# Side-chain replacements in a minibinder against an RNA 2',3'-cyclic phosphodiesterase

The target is an RNA 2',3'-cyclic phosphodiesterase from unclassified Methanosarcinaceae, or possibly one domain of it.

Target sequence: MMRLFVAIDFPPAIRKQLAEIAGVVKKNSTQGSFTLEENIHLTLAFIGETERFDTARRVIEQIPVPLFDLTLEGLGVFKHHDGGILWVGVRKDAPLIDLQSRVYSVLADAGFNIDPRSYMPHLTLARRTIFQKDFDLEAFSKSLPPITIPVARISLMKSERIDGKLTYTEMASNRPA

Starting binder sequence: EKFKVKEFVDEDDDDPDSVYINVKLSSDKASELFAVEIPKSWTEEEEAKEIKKQLKKYLKEFKKKIKQ

Predicted starting complex, target first:
Amino acid sequence: MMRLFVAIDFPPAIRKQLAEIAGVVKKNSTQGSFTLEENIHLTLAFIGETERFDTARRVIEQIPVPLFDLTLEGLGVFKHHDGGILWVGVRKDAPLIDLQSRVYSVLADAGFNIDPRSYMPHLTLARRTIFQKDFDLEAFSKSLPPITIPVARISLMKSERIDGKLTYTEMASNRPA
Amino acid sequence: EKFKVKEFVDEDDDDPDSVYINVKLSSDKASELFAVEIPKSWTEEEEAKEIKKQLKKYLKEFKKKIKQ
Repeated sequence: MMRLFVAIDFPPAIRKQLAEIAGVVKKNSTQGSFTLEENIHLTLAFIGETERFDTARRVIEQIPVPLFDLTLEGLGVFKHHDGGILWVGVRKDAPLIDLQSRVYSVLADAGFNIDPRSYMPHLTLARRTIFQKDFDLEAFSKSLPPITIPVARISLMKSERIDGKLTYTEMASNRPA
Repeated sequence: EKFKVKEFVDEDDDDPDSVYINVKLSSDKASELFAVEIPKSWTEEEEAKEIKKQLKKYLKEFKKKIKQ
């Protein structure tokens, strides 16, 4: 039994850049649980607990992923009374949306029970985040230049907690590392 | 005034105790983004009931904000 999801992973330099952005927000927050730098990613589909790893691997290894540019821009929050979810926005360009739709379809056709709700691409930076009263998140967000990354690779990731630490391990990909 | 509610894929495994359903509430004038937090220990019935409850609360708050 493995807990699996499909994601776009980022080069270490990009994860470091995103962690530095999160660090500015952290210094201006009274509360927050910040995503580990090595865990920052863009989810395409969440599979969940399954015994069907070989099926998921086969589907993901064979999926066509044409090269495209992924653009990260802006910061946002999903509001919640116990502290919001802070995220980096992703431009909803057609190649990304088509890729996510294809991932959803191939997994659903293979019999995985994938959540049919809409897709809003985002990179979670923190949960339960409460900002200092004088911190202007919108102004900070507007000061950040967009980040554009070439993407041709998606990953099947295993999620597990090893000694309480959330650890993501790549189990398969459409393309060798 | 027309109000729209849209729910988004929420399964992120970085919270050990909860799952999240992200929600966009919108009208012709504005939109806002919210999270609905559901404990992992809850049944599907409890989850559905809580989603409905929190959506009602967020919609009420959103309507007030638009009138101001």

All structures and binding effects described here are computed, not measured.

## The strands facing target I85 and R117

Trial 1 makes the replacement A35→M in the binder's third strand, where the alanine forms a backbone hydrogen bond with target K79. Checked in silico, it looks like a downgrade from the starting design. The methionine keeps that bond and reaches target F78, H80 and I85, but binder D15 loses its salt bridge to target R128. A bulkier residue may shift the strand enough to cost more than its added contacts return.

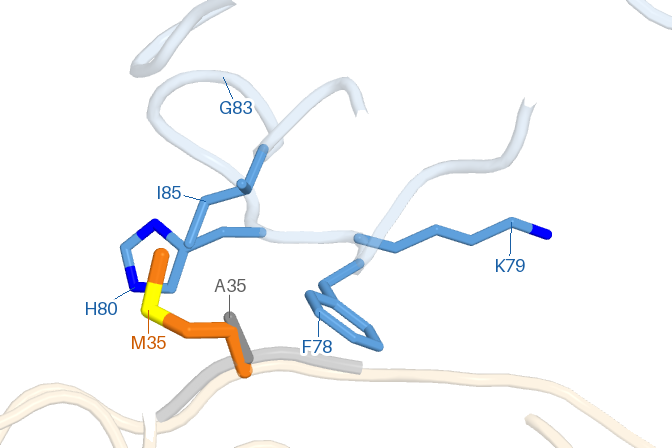
Binder A35→M beside target F78, K79, H80 and I85, with the old side chain in gray, the new one in orange and target residues in blue. The close-ups each come from a single predicted structure, whose polar contacts are dashed; the description keeps to bonds found in a majority of the models.

Trial 2 tests Y20→F in the second strand, where the tyrosine rests against target I85 and R127. With this replacement, the binder is predicted to bind much as before. The phenylalanine stays on I85 and exchanges R127 for H80, suggesting that the ring matters more than the hydroxyl. The starting design remains the running best.

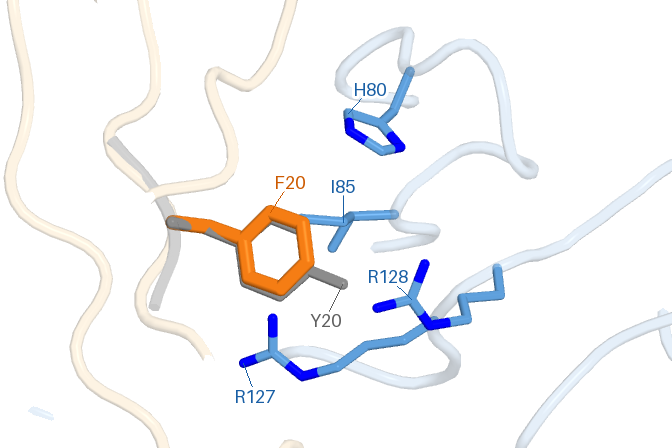
Binder Y20→F with target H80, I85, R127 and R128.

Trial 3 introduces E7→L in the first strand. The glutamate lies along target R117, forms a salt bridge with it, and hydrogen-bonds to target S118 backbone to backbone. The modelled interaction is essentially undisturbed by the replacement, which is not kept. Leucine gives up the salt bridge but retains the other contacts, so nonpolar contact with the arginine can apparently stand in for charge pairing.

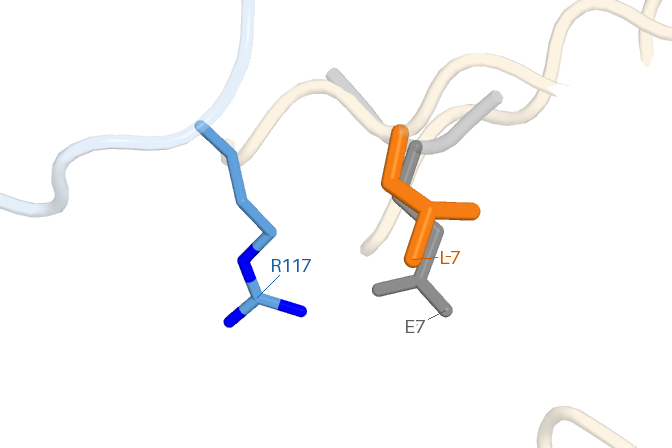
Binder E7→L next to target R117.

Trial 4 returns to the alanine bonded to the backbone of target K79, with A35→N. Predicted binding after this replacement is much weaker. The asparagine holds the backbone bond and touches target H80 and I85, while binder Y20 leaves I85 and binder D15 and E37 both lose their salt bridges to target R128. As with methionine, extra bulk seems to disturb the neighbors, and a polar amide beside I85 may add to the cost.

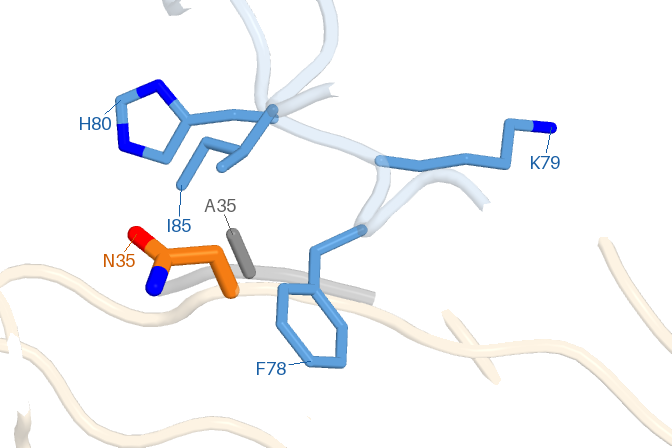
Binder A35→N among target F78, K79, H80 and I85.

Trial 5 places E7→N at the glutamate that pairs with target R117. The computed affinity is then lower than that of the running best, still the starting design. Asparagine keeps the backbone bond to target S118 and some contact with R117, but the salt bridge disappears, as does the contact between binder I21 and R117. Unlike leucine, this short polar residue probably offers too little nonpolar surface to compensate.

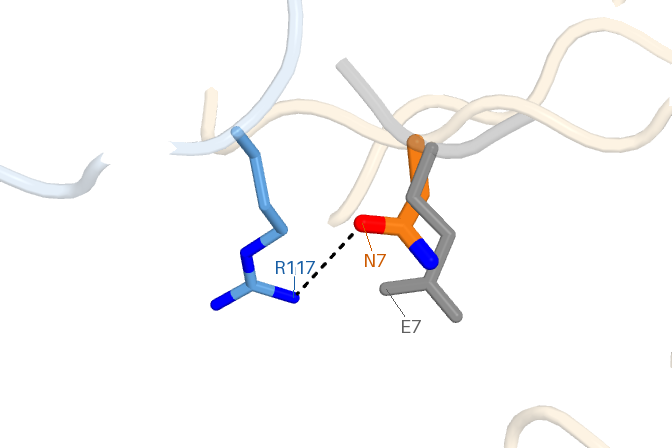
Binder E7→N next to target R117.

## The strands facing target S118, K79 and F78

Trial 6 reverses a charge in the first strand with K6→E, at a lysine that leans against target S118. If the binder takes on this replacement, its engagement with the target is expected to be enhanced. The glutamate only grazes S118, and binder F8 gains contact with target F78. The local contacts explain little, although a more negative binder may suit this arginine- and lysine-rich surface. The K6→E design becomes the running best.

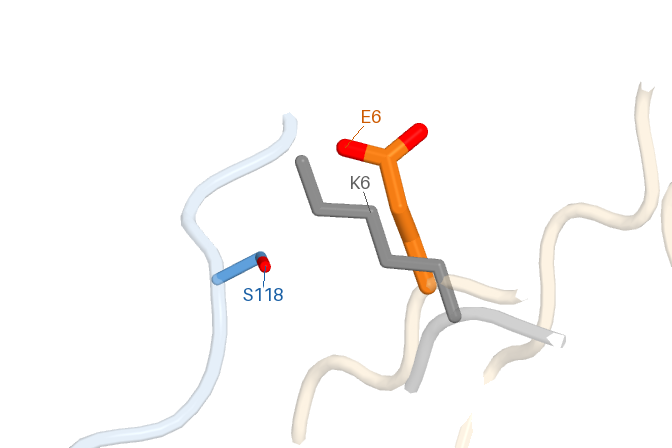
Binder K6→E beside target S118.

Trial 7 reverses a charge in the third strand with E32→K, where the glutamate touches target K79 and forms a salt bridge with it. Evaluated in silico, the replacement looks like a step down from the running best. The new lysine puts its positive charge near that of K79, so an attraction has probably become a repulsion.

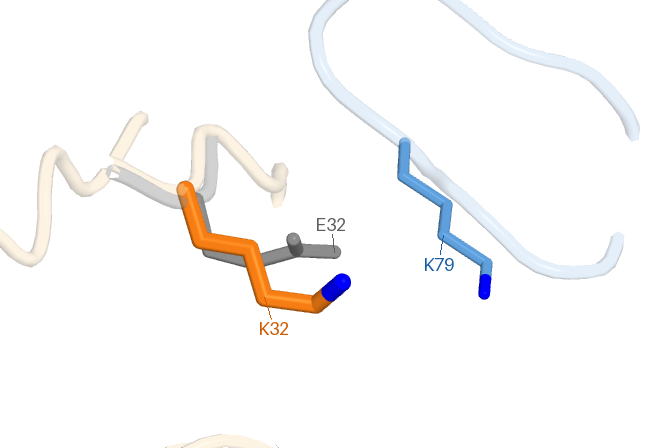
Binder E32→K near target K79.

Trial 8 applies E7→D, shortening the side chain that lies along target R117 while keeping its charge. With it, the binder is predicted to bind far less avidly. Aspartate still forms the salt bridge, but it loses both the close packing with R117 and the backbone bond to target S118. Taken with the leucine result, this suggests that reach and strand pairing count for more here than charge.

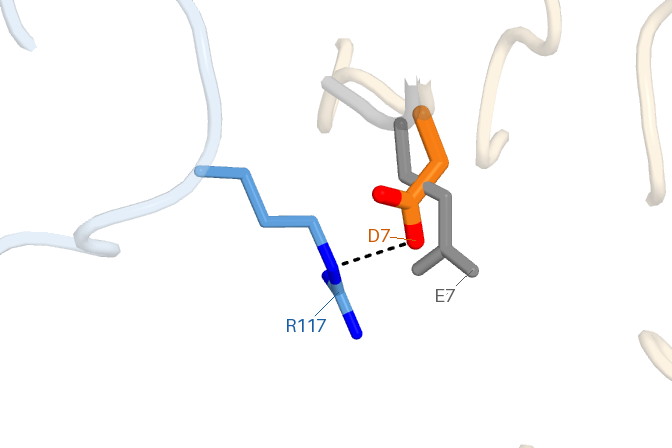
Binder E7→D next to target R117.

Trial 9 makes the replacement N22→W in the second strand, where the asparagine contacts target F78. In the model, the interaction is severely undermined. The tryptophan spreads across target F78, W87, M120 and H122, while binder F8 loses its contact with F78. The large ring may crowd a space that the binder already fills, so touching more of the target need not mean a better fit.

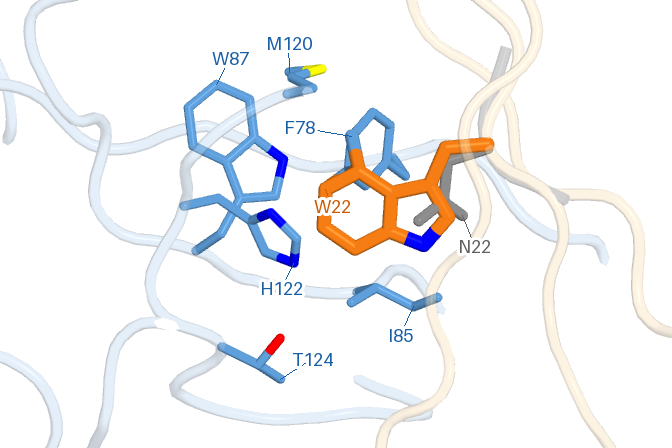
Binder N22→W with target F78, W87, M120 and H122.

## The acidic loop and the strand leading into it

Trial 10 tests E11→R in the loop after the first strand. In the running best, which still carries only K6→E, this glutamate forms a salt bridge with target R3 and sits against target F46. Computed binding after the replacement is far weaker. The arginine stays on F46 and pairs with target D115, but it abandons R3 and approaches the positive charge of target R117. A single acidic partner seems insufficient to offset such basic surroundings.

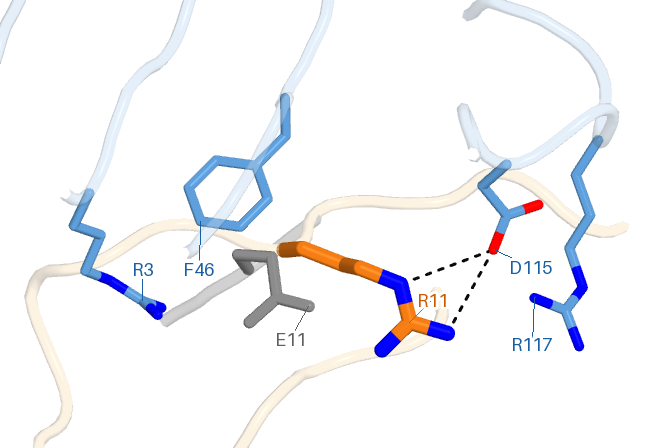
Binder E11→R among target R3, F46, D115 and R117.

Trial 11 introduces D10→E at the end of the first strand, where the aspartate hydrogen-bonds to target H122. After this replacement, the predicted affinity is higher. The glutamate keeps H122 and adds a hydrogen bond to target T124 and a salt bridge to target R127. Nearby, binder E11 gains a backbone hydrogen bond to R127 and binder D12 pairs with target R128, although binder L33 loses contact with target M120. The extra methylene probably carries the carboxylate within reach of more partners. K6→E/D10→E is now the running best.

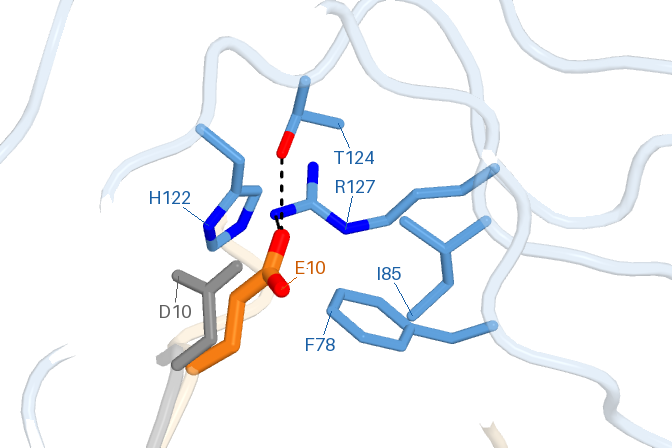
Binder D10→E with target H122, T124 and R127.

Trial 12 trims the neighboring residue with V9→A, at a valine that touches target D115 and R117. If the binder adopts it, predicted engagement is roughly preserved. Alanine retains D115, and binder I21 picks up contact with R117, which may cover for the missing methyl groups. The running best keeps its valine.

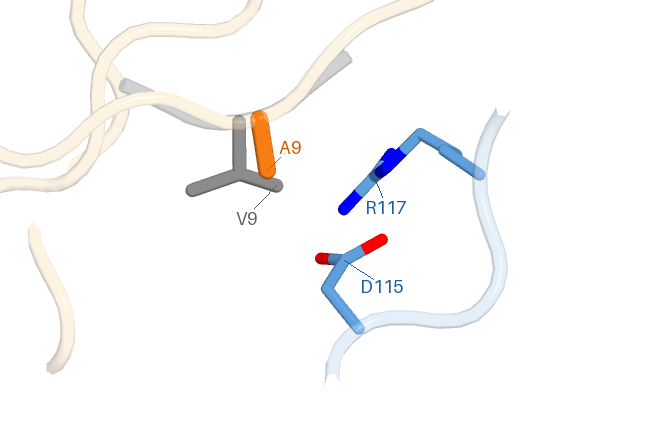
Binder V9→A beside target D115 and R117.

Trial 13 lengthens a loop residue with D13→E. The aspartate forms a salt bridge with target R3, hydrogen-bonds to target S159 and Y168, and nestles against target L166 and Y168. Checked in silico, the replacement looks like a wash, and it is not carried forward. Glutamate holds R3, S159 and L166, gives up Y168, and makes a backbone hydrogen bond to target R161, whose salt bridge with binder D14 is lost. These exchanges appear to cancel, leaving room for either acid.

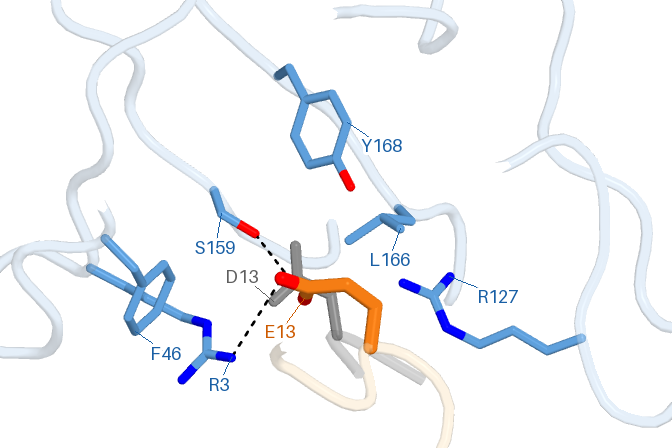
Binder D13→E with target R3, S159, L166 and Y168.

Trial 14 places E7→V at the glutamate that engages target R117 and the backbone of S118. With valine there, the model suggests that the binder will bind less avidly. Backbone bonding to S118 and contact with R117 survive, but the salt bridge does not. Binder E6 gains a salt bridge to target K92, while binder D13 and D14 lose theirs to target R3 and R161. Valine, like asparagine and aspartate, may be too short to lie along R117 as glutamate and leucine can.

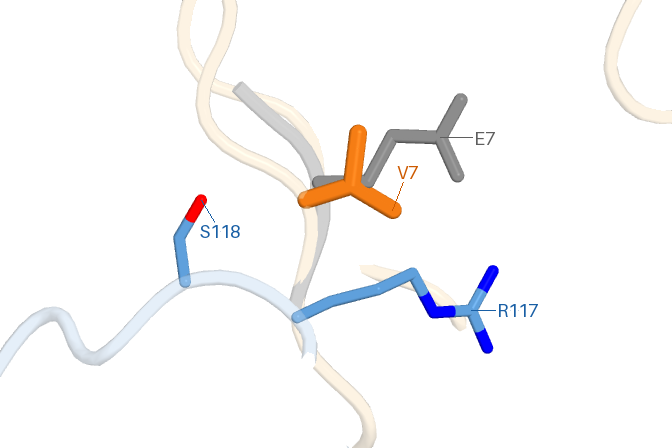
Binder E7→V beside target R117 and S118.

Trial 15 makes the replacement D12→Q in the loop, where the aspartate rests on target R127 and forms salt bridges with both R127 and R128. The predicted interaction is badly undermined as a result. Glutamine still touches R127, hydrogen-bonds to it and adds a backbone hydrogen bond to target R3, but it cannot keep the salt bridges. Binder D14 also switches from target R161 to R127, and binder E11 loses its backbone bond to R127. Neutral hydrogen bonds seem a poor substitute for a negative charge beside adjacent arginines.

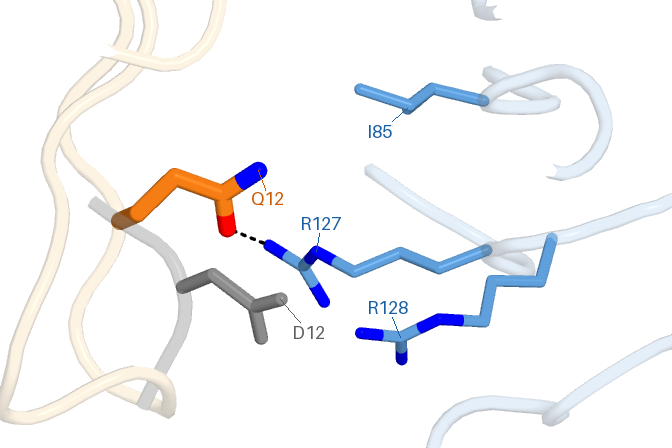
Binder D12→Q near target R127 and R128.

## The third strand beside target K79

Trial 16 tests F34→Y, adding a hydroxyl to a ring that lies against target K79. Modelled binding after this replacement is weaker, and the running best stands. The tyrosine still contacts K79, but binder Y58, in the helix, no longer does. The hydroxyl may disturb the arrangement of these rings around the lysine, though the contacts offer only a partial explanation.

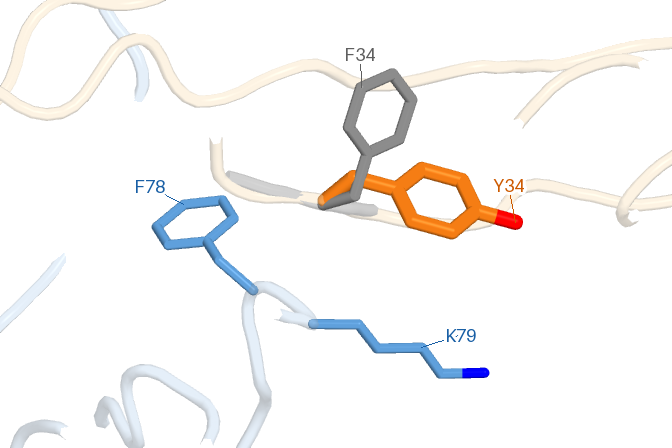
Binder F34→Y with target F78 and K79.

## The complete interface

The best design overall carries K6→E/D10→E. It is predicted to bind far better than the starting design, and its interface is modelled with confidence.

Final binder sequence: EKFKVEEFVEEDDDDPDSVYINVKLSSDKASELFAVEIPKSWTEEEEAKEIKKQLKKYLKEFKKKIKQ

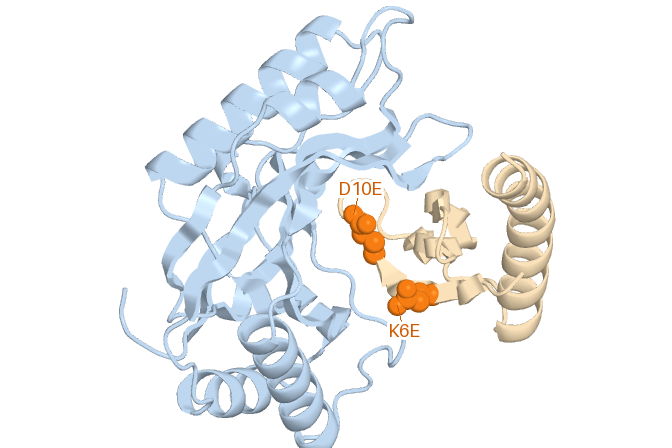
The final complex, with the target in pale blue, the binder in pale orange and the side chains of K6→E/D10→E as orange spheres.

The predictions favor a binder that meets this target's basic surface with well-placed acids. Binder E10 reaches target H122, T124 and R127, while binder E11 pairs with target R3 and binder D12 with target R127 and R128. Either aspartate or glutamate serves at position 13. Glutamate is also preferred over lysine at position 32, opposite target K79, and at position 6, where its direct contact is minimal.

The modelled interface also rests on backbone pairing, of binder E7 with target S118 and of binder L33 and A35 with target K79. Position 7 favors a side chain long enough to lie along target R117, either glutamate or leucine. Position 35 does best with the small alanine, position 22 with asparagine over tryptophan, and position 34 with phenylalanine over tyrosine. Position 20 accepts either of those last two rings, and position 9 takes valine or alanine. Binder F8 and L33 supply nonpolar contacts around target M120, F78 and W87, although neither was varied.

The predictions disfavor positive charge at binder positions 11 and 32, a neutral amide at 12, shorter side chains at 7, and added bulk at 22 or 35, even when that bulk touches more of the target.